# Nanobody mutations at the strand-and-loop surface of a NifX-family protein

The surface covered by the binder was a set of β-strands, their neighbouring loops and the edge of a helix, where acidic side chains lay among aromatic and aliphatic ones. It belonged to a predicted Fe-Mo cluster-binding protein of the NifX family from Bacillota, and the binder was a 114-residue nanobody. All structures and binding effects described here came from computation, not measurement.

Target sequence, possibly a single domain of the protein: MRVGFASTDGIVINEHFGHAKYWEIYDIGTELSLVETRMVRAGCNCHDPSLFEEMLNVLSDCKALFVSKIGKEAAQFVAQKGIRIFEAAGDIEEIGRVIIEQEILDEVT

Starting nanobody: QVQLVESGGGLVQAEGSLRLSCLVSGDFSDPVYMGWYRQAPGKQREFVARILRNGRIQYADSVRGRFTISKDNSKKTLYLQMGSLQPEDTAVYYCRLHEDDEYWGQGTQVTVSS

Residues are numbered sequentially along each chain, not by an antibody scheme. Each step made one mutation in the current lead, the best design up to that point. The nanobody's three variable loops are called CDR1, CDR2 and CDR3.

## CDR1 and CDR2 across the strands and the D9–I11 loop

Step 1 tested Y33Q in CDR1, which was predicted to be a roughly neutral change. The tyrosine had only grazed target T37, and the glutamine lay loosely against target D9, E24 and T37. Its amide came near several polar partners without firmly engaging any, and the starting design remained the lead.

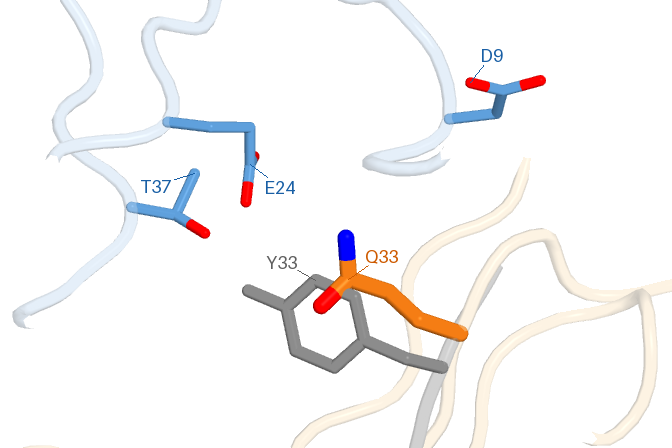
Y33Q near target D9, E24 and T37, with the old side chain in gray, the new one in orange and target residues in blue. Each close-up shows one of several predicted models, with close polar atoms joined by dashes; the description keeps to bonds found in a majority of the models.

Judged against the current lead, Q58Y in CDR2 was predicted to confer diminished binding. The glutamine had formed hydrogen bonds with target Y26 and E93, whereas the tyrosine variant could not be placed reliably on the target. A long, rigid ring probably could not reproduce the amide's bridge between strand and helix.

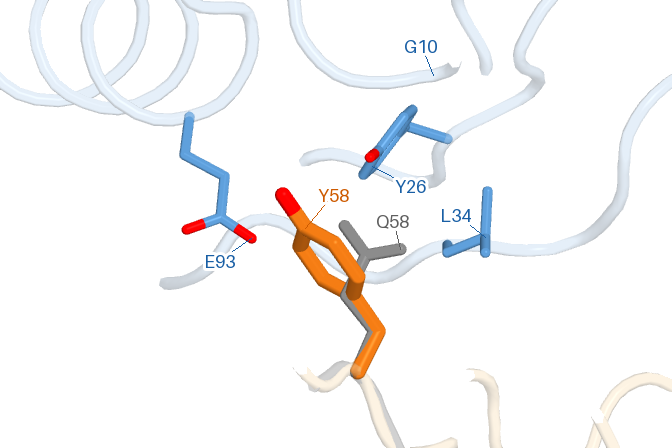
Q58Y, laid onto the earlier design's pose, with target G10, Y26, L34 and E93.

The R50N form, also altered in CDR2, performed worse than the current lead in the predictions. The arginine had made a salt bridge with target E24, rested against L34 and hydrogen-bonded to T37. With asparagine the binding arrangement became uncertain, plausibly because this residue has neither the charge nor the reach for those contacts.

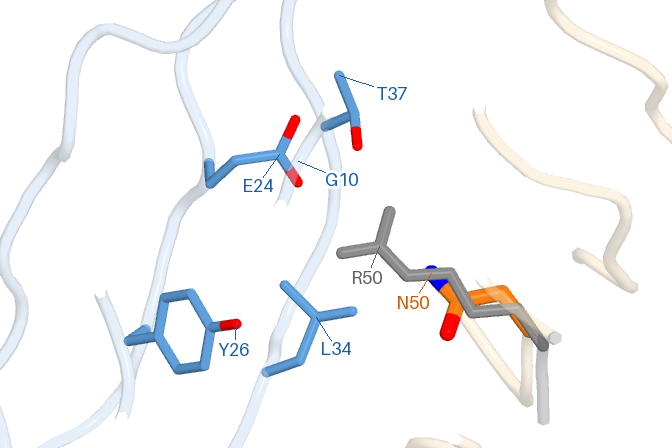
R50N with target G10, E24, Y26, L34 and T37.

N54F in CDR2 gave what was probably a worse binder, according to the modelling. The asparagine had rested against target I11. Phenylalanine might seem a natural partner for isoleucine, but no dependable complex emerged, so any explanation, such as crowding by the ring, remained tentative.

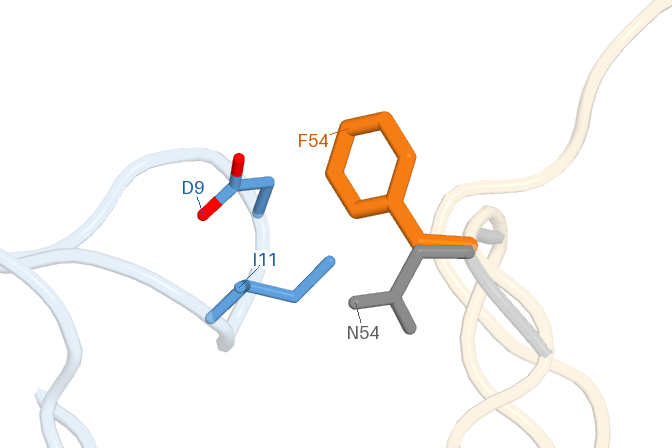
N54F, laid onto the earlier design's pose, beside target D9 and I11.

Relative to the current lead, V32A in CDR1 conferred improved predicted binding. Valine and alanine both sat against target D9, so the contacts did not explain the difference. The smaller side chain may have let CDR1 settle more comfortably against the target loop. V32A was carried forward.

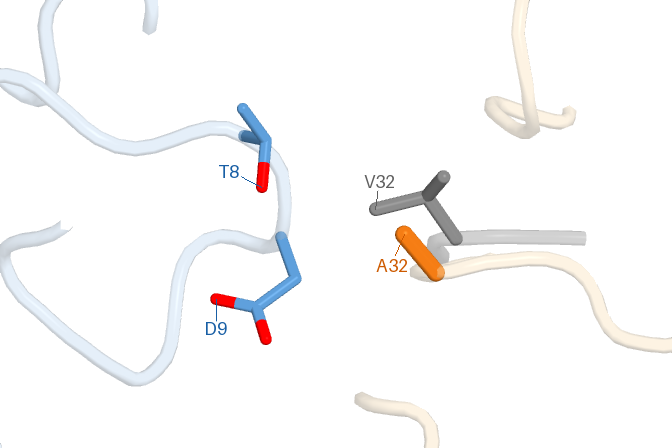
V32A beside target T8 and D9.

The N54M form was predicted to perform far worse than the current lead, which now carried A32. The asparagine's contact with target I11 gave way to an ill-defined binding arrangement. Methionine is flexible and unbranched, which suggested that ring rigidity alone had not been the difficulty with phenylalanine.

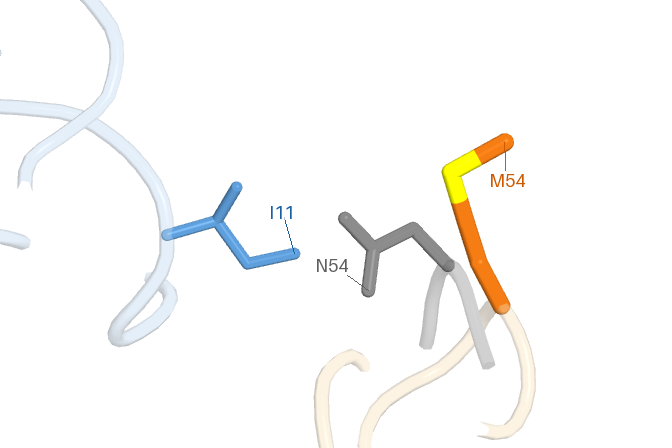
N54M beside target I11.

N54Y was likewise computed to give a much worse binder. Tyrosine offered a hydrogen-bonding hydroxyl, but again no trustworthy placement replaced the asparagine's fit against target I11. Restoring some polarity on a large side chain appeared insufficient.

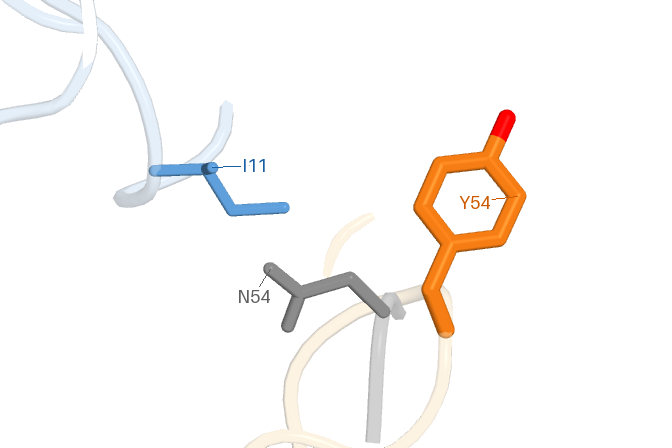
N54Y beside target I11.

Compared with the current lead, L52M in CDR2 was expected to weaken binding. Leucine had lain against target I11. Methionine kept that contact and extended to G10, while binder Y33 gained a hydrogen bond to target T37. These added contacts did not account for the result, although ordering a more flexible side chain may have carried a cost.

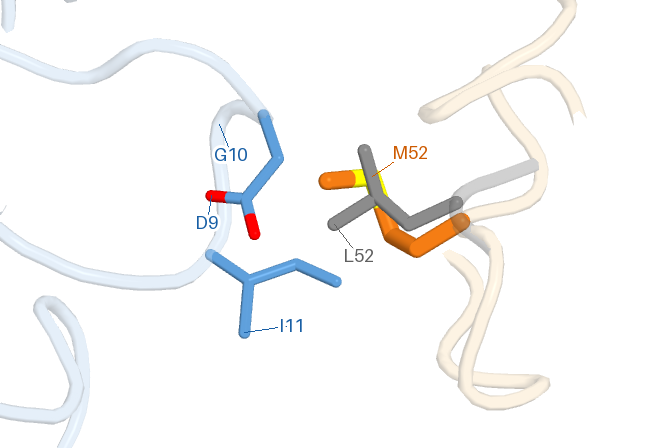
L52M with target D9, G10 and I11.

## CDR3 at Y22 and CDR2 at the acidic loop

The E102Q form, altered in CDR3, was predicted to perform better than the current lead. Glutamate had only brushed target Y22 and M39, whereas glutamine settled against Y22. Elsewhere, binder R53 gained a salt bridge with target D9. Removing a negative charge while keeping the side chain's length plausibly eased its approach to an aromatic ring on a generally acidic protein. E102Q joined V32A in the lead.

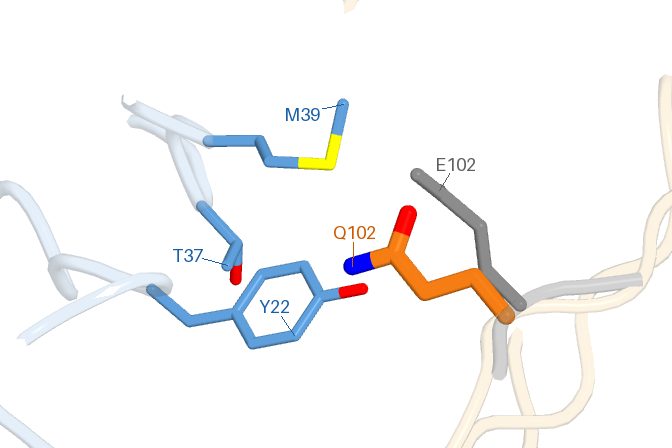
E102Q with target Y22, T37 and M39.

L52V produced a far poorer binder in the predictions. Valine still touched target I11, as leucine had, so the contacts alone did not explain the loss. Together with the methionine result, it suggested that this site depended on leucine's particular length and branching, and not simply on hydrophobicity.

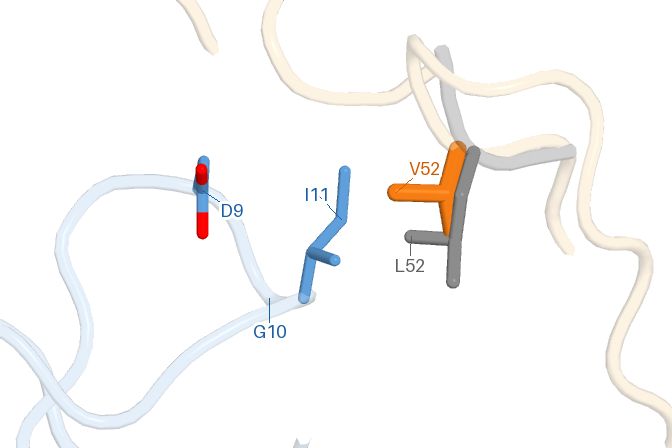
L52V with target D9, G10 and I11.

Judged against the current lead, R53K in CDR2 conferred essentially no change in predicted binding. The arginine's salt bridge with target D9 was replaced by glancing lysine contacts with D9 and I11, and binder L52 gained contact with target G10. The salt bridge therefore seemed dispensable, at least while the positive charge remained. The lead kept R53.

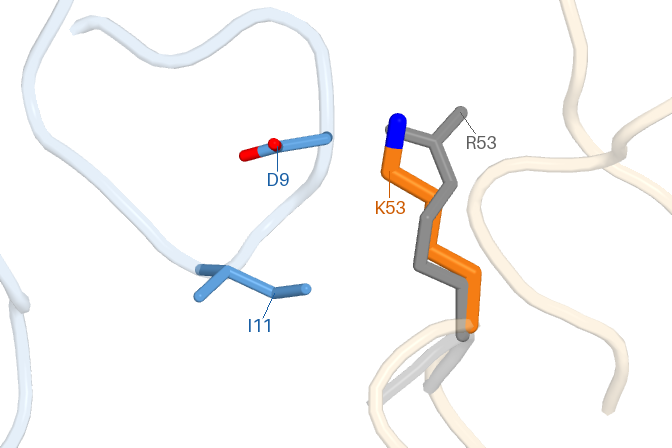
R53K beside target D9 and I11.

The H98T form, altered in CDR3, was modelled as performing far worse than the current lead. In that lead, histidine hydrogen-bonded to the backbone of target T8 and leaned on Y22, whereas threonine held no persistent contact with the target. The imidazole supplies both a flat face and polar nitrogens, and threonine was probably too short to serve either role.

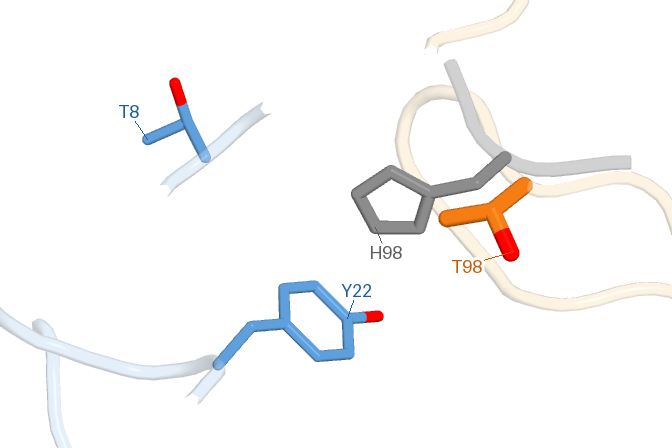
H98T with target T8 and Y22.

## The strand surface around E24 and T37

R50Q was predicted to yield a weaker binder. The arginine's bonds to target E24 and T37 disappeared, and glutamine only skimmed L34. Binder Y33 picked up a hydrogen bond to target E24, and framework Y37 bonded to the backbone of target T37, but these evidently did not compensate. Both neutral amides tried at position 50 thus pointed to the value of a long, positive side chain.

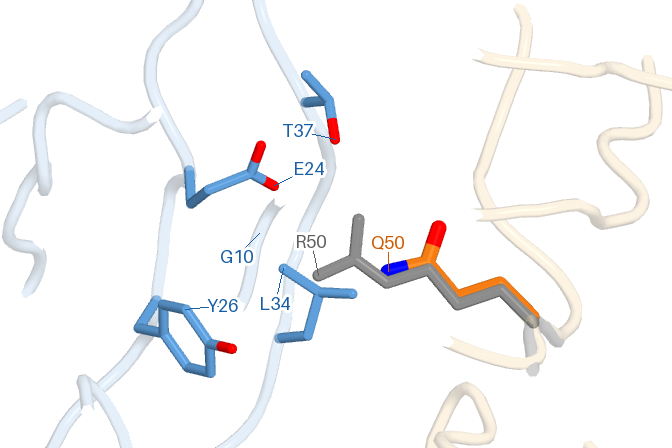
R50Q with target G10, E24, Y26, L34 and T37.

Y33Q was tested again in step 14 and, relative to the current lead, conferred improved predicted binding. Tyrosine in this lead lay against target D9. Glutamine retained that contact and hydrogen-bonded to the D9 backbone and to E24 and T37, a polar cluster suited to an amide that can both donate and accept. Binder Y37 gained contact with target E36 and a hydrogen bond to the T37 backbone, and binder R96 came to rest on target T37, although the salt bridge from binder R53 to target D9 was lost.

The same mutation had been neutral in step 1, so its benefit appeared to depend on V32A, E102Q or both. Y33Q was carried forward with them.

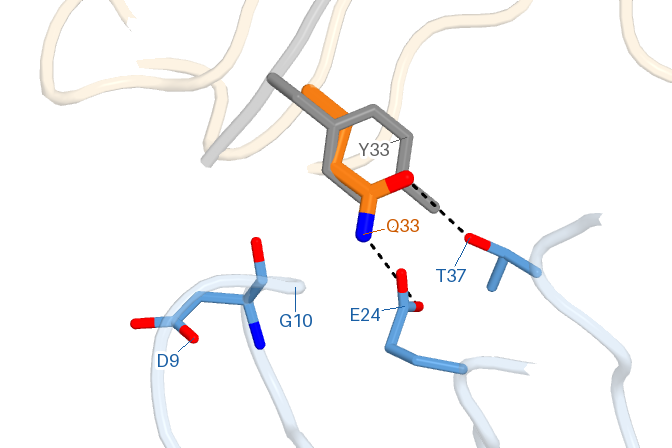
Y33Q with target D9, G10, E24 and T37.

## CDR2 at the helix edge and I11

The R56Y form was predicted to perform far worse than the current lead. This CDR2 arginine had formed salt bridges with target D91 and E93 while lying along E93. The tyrosine variant had no well-defined position on the target, consistent with an uncharged ring being a poor partner for neighbouring carboxylates.

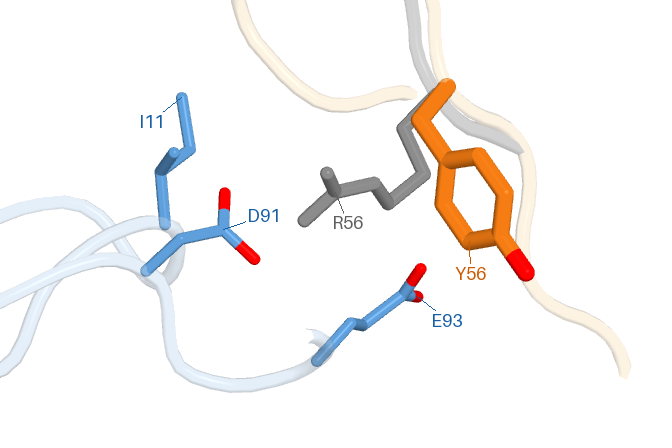
R56Y, laid onto the earlier design's pose, with target I11, D91 and E93.

R56N also gave a much worse binder by prediction. Asparagine made only marginal contact with target E93, and the salt bridges were gone. Since a large and a small neutral residue had both fared badly, the loss of arginine's charge was the simplest shared explanation.

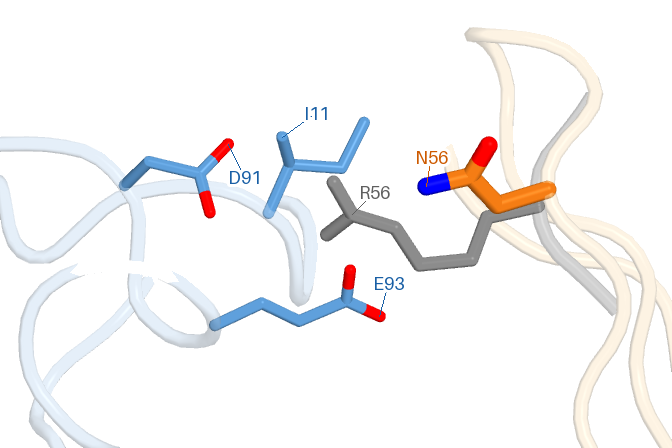
R56N with target I11, D91 and E93.

Compared with the current lead, N54K was expected to diminish binding sharply. The asparagine had still been nestled against target I11, and the lysine variant could not be positioned with any certainty. Every replacement tried here was larger than asparagine, whether aromatic, aliphatic or charged. Space may have been limited, or asparagine may have supported the turn of CDR2.

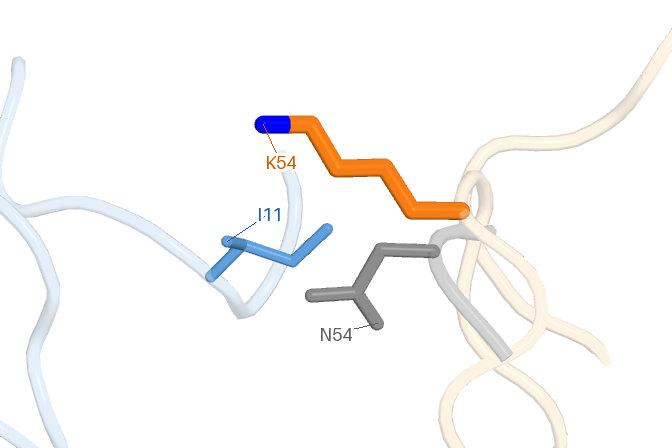
N54K beside target I11.

## CDR3 and CDR1 at Y22 and D9

The Q102D form performed far worse than the current lead in the modelling. Glutamine had rested on target Y22 and hydrogen-bonded to it through the binder backbone. Aspartate kept the contact but not the bond. Binder Q33, Y37 and R50 all lost their hydrogen bonds to target T37, and binder D61 came close to the like-charged target E31. Both acidic residues examined at position 102 were thus inferior to glutamine, suggesting that negative charge there disturbed the wider fit.

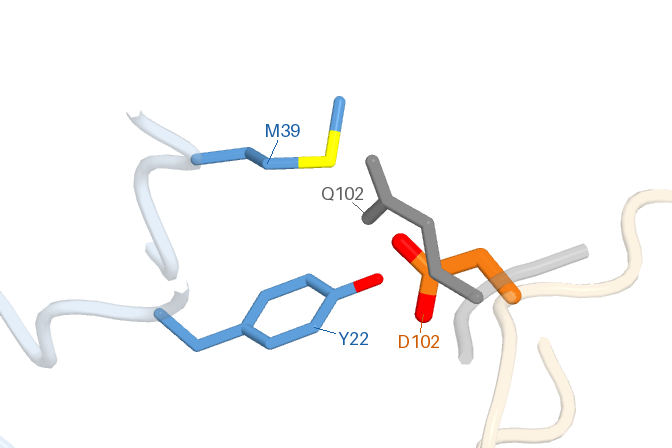
Q102D with target Y22 and M39.

A32V, which restored the starting residue, was predicted to give a far weaker binder. Valine touched target D9 just as alanine had, but neighbouring Q33 lost its close fit against D9 and its hydrogen bond to target E24, and binder Y37 lost contact with target E36. This supported the inference that a small residue at position 32 allowed Q33 to seat properly. The lead kept A32.

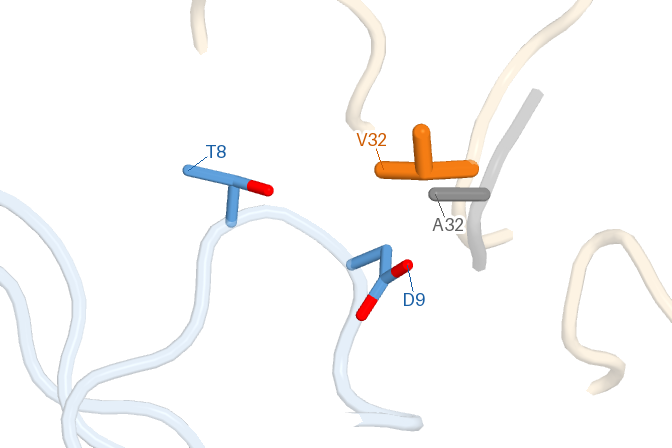
A32V beside target T8 and D9.

## What the predictions favored on this surface

The best design overall carried V32A, Y33Q and E102Q. It was predicted to bind far better than the starting nanobody, and its modelled interface was of moderate confidence.

Final nanobody: QVQLVESGGGLVQAEGSLRLSCLVSGDFSDPAQMGWYRQAPGKQREFVARILRNGRIQYADSVRGRFTISKDNSKKTLYLQMGSLQPEDTAVYYCRLHEDDQYWGQGTQVTVSS

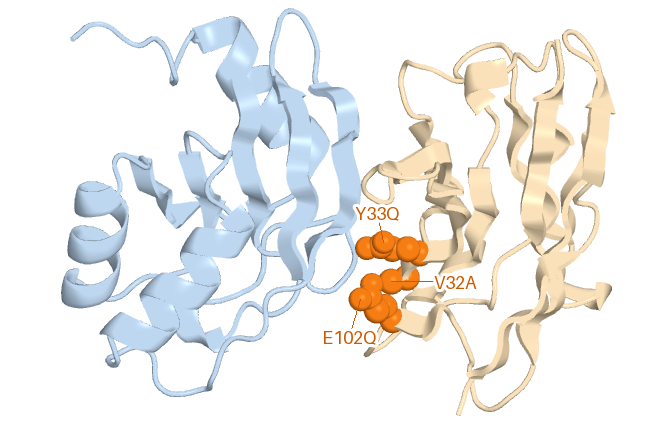
The whole final complex, with the target in pale blue, the binder in pale orange and side chains that differ from the start as orange spheres.

The predictions favored long, positive side chains facing the target's carboxylates, with binder R50 at E24 and R56 at D91 and E93. They favored glutamine where polar groups clustered, with binder Q58 bridging target Y26 and E93, and Q33 linking D9, E24 and T37. Q33 appeared to work best beside a small alanine at position 32.

Around target I11, shape seemed to matter most, and binder L52 and N54 outperformed every replacement tried. At target Y22, the preferred partners were the ring of H98 and a neutral glutamine at position 102. Binder Y37, F47 and R96 also met the target's strands, and D101 formed a salt bridge with target K21, but none of these was mutated. Position 53 accepted either arginine or lysine.

The changes to avoid, on these predictions, were neutral residues at binder positions 50 and 56, larger side chains at 32 and 54, methionine or valine at 52, tyrosine at 58, a short residue such as threonine at 98, and negative charge at 102.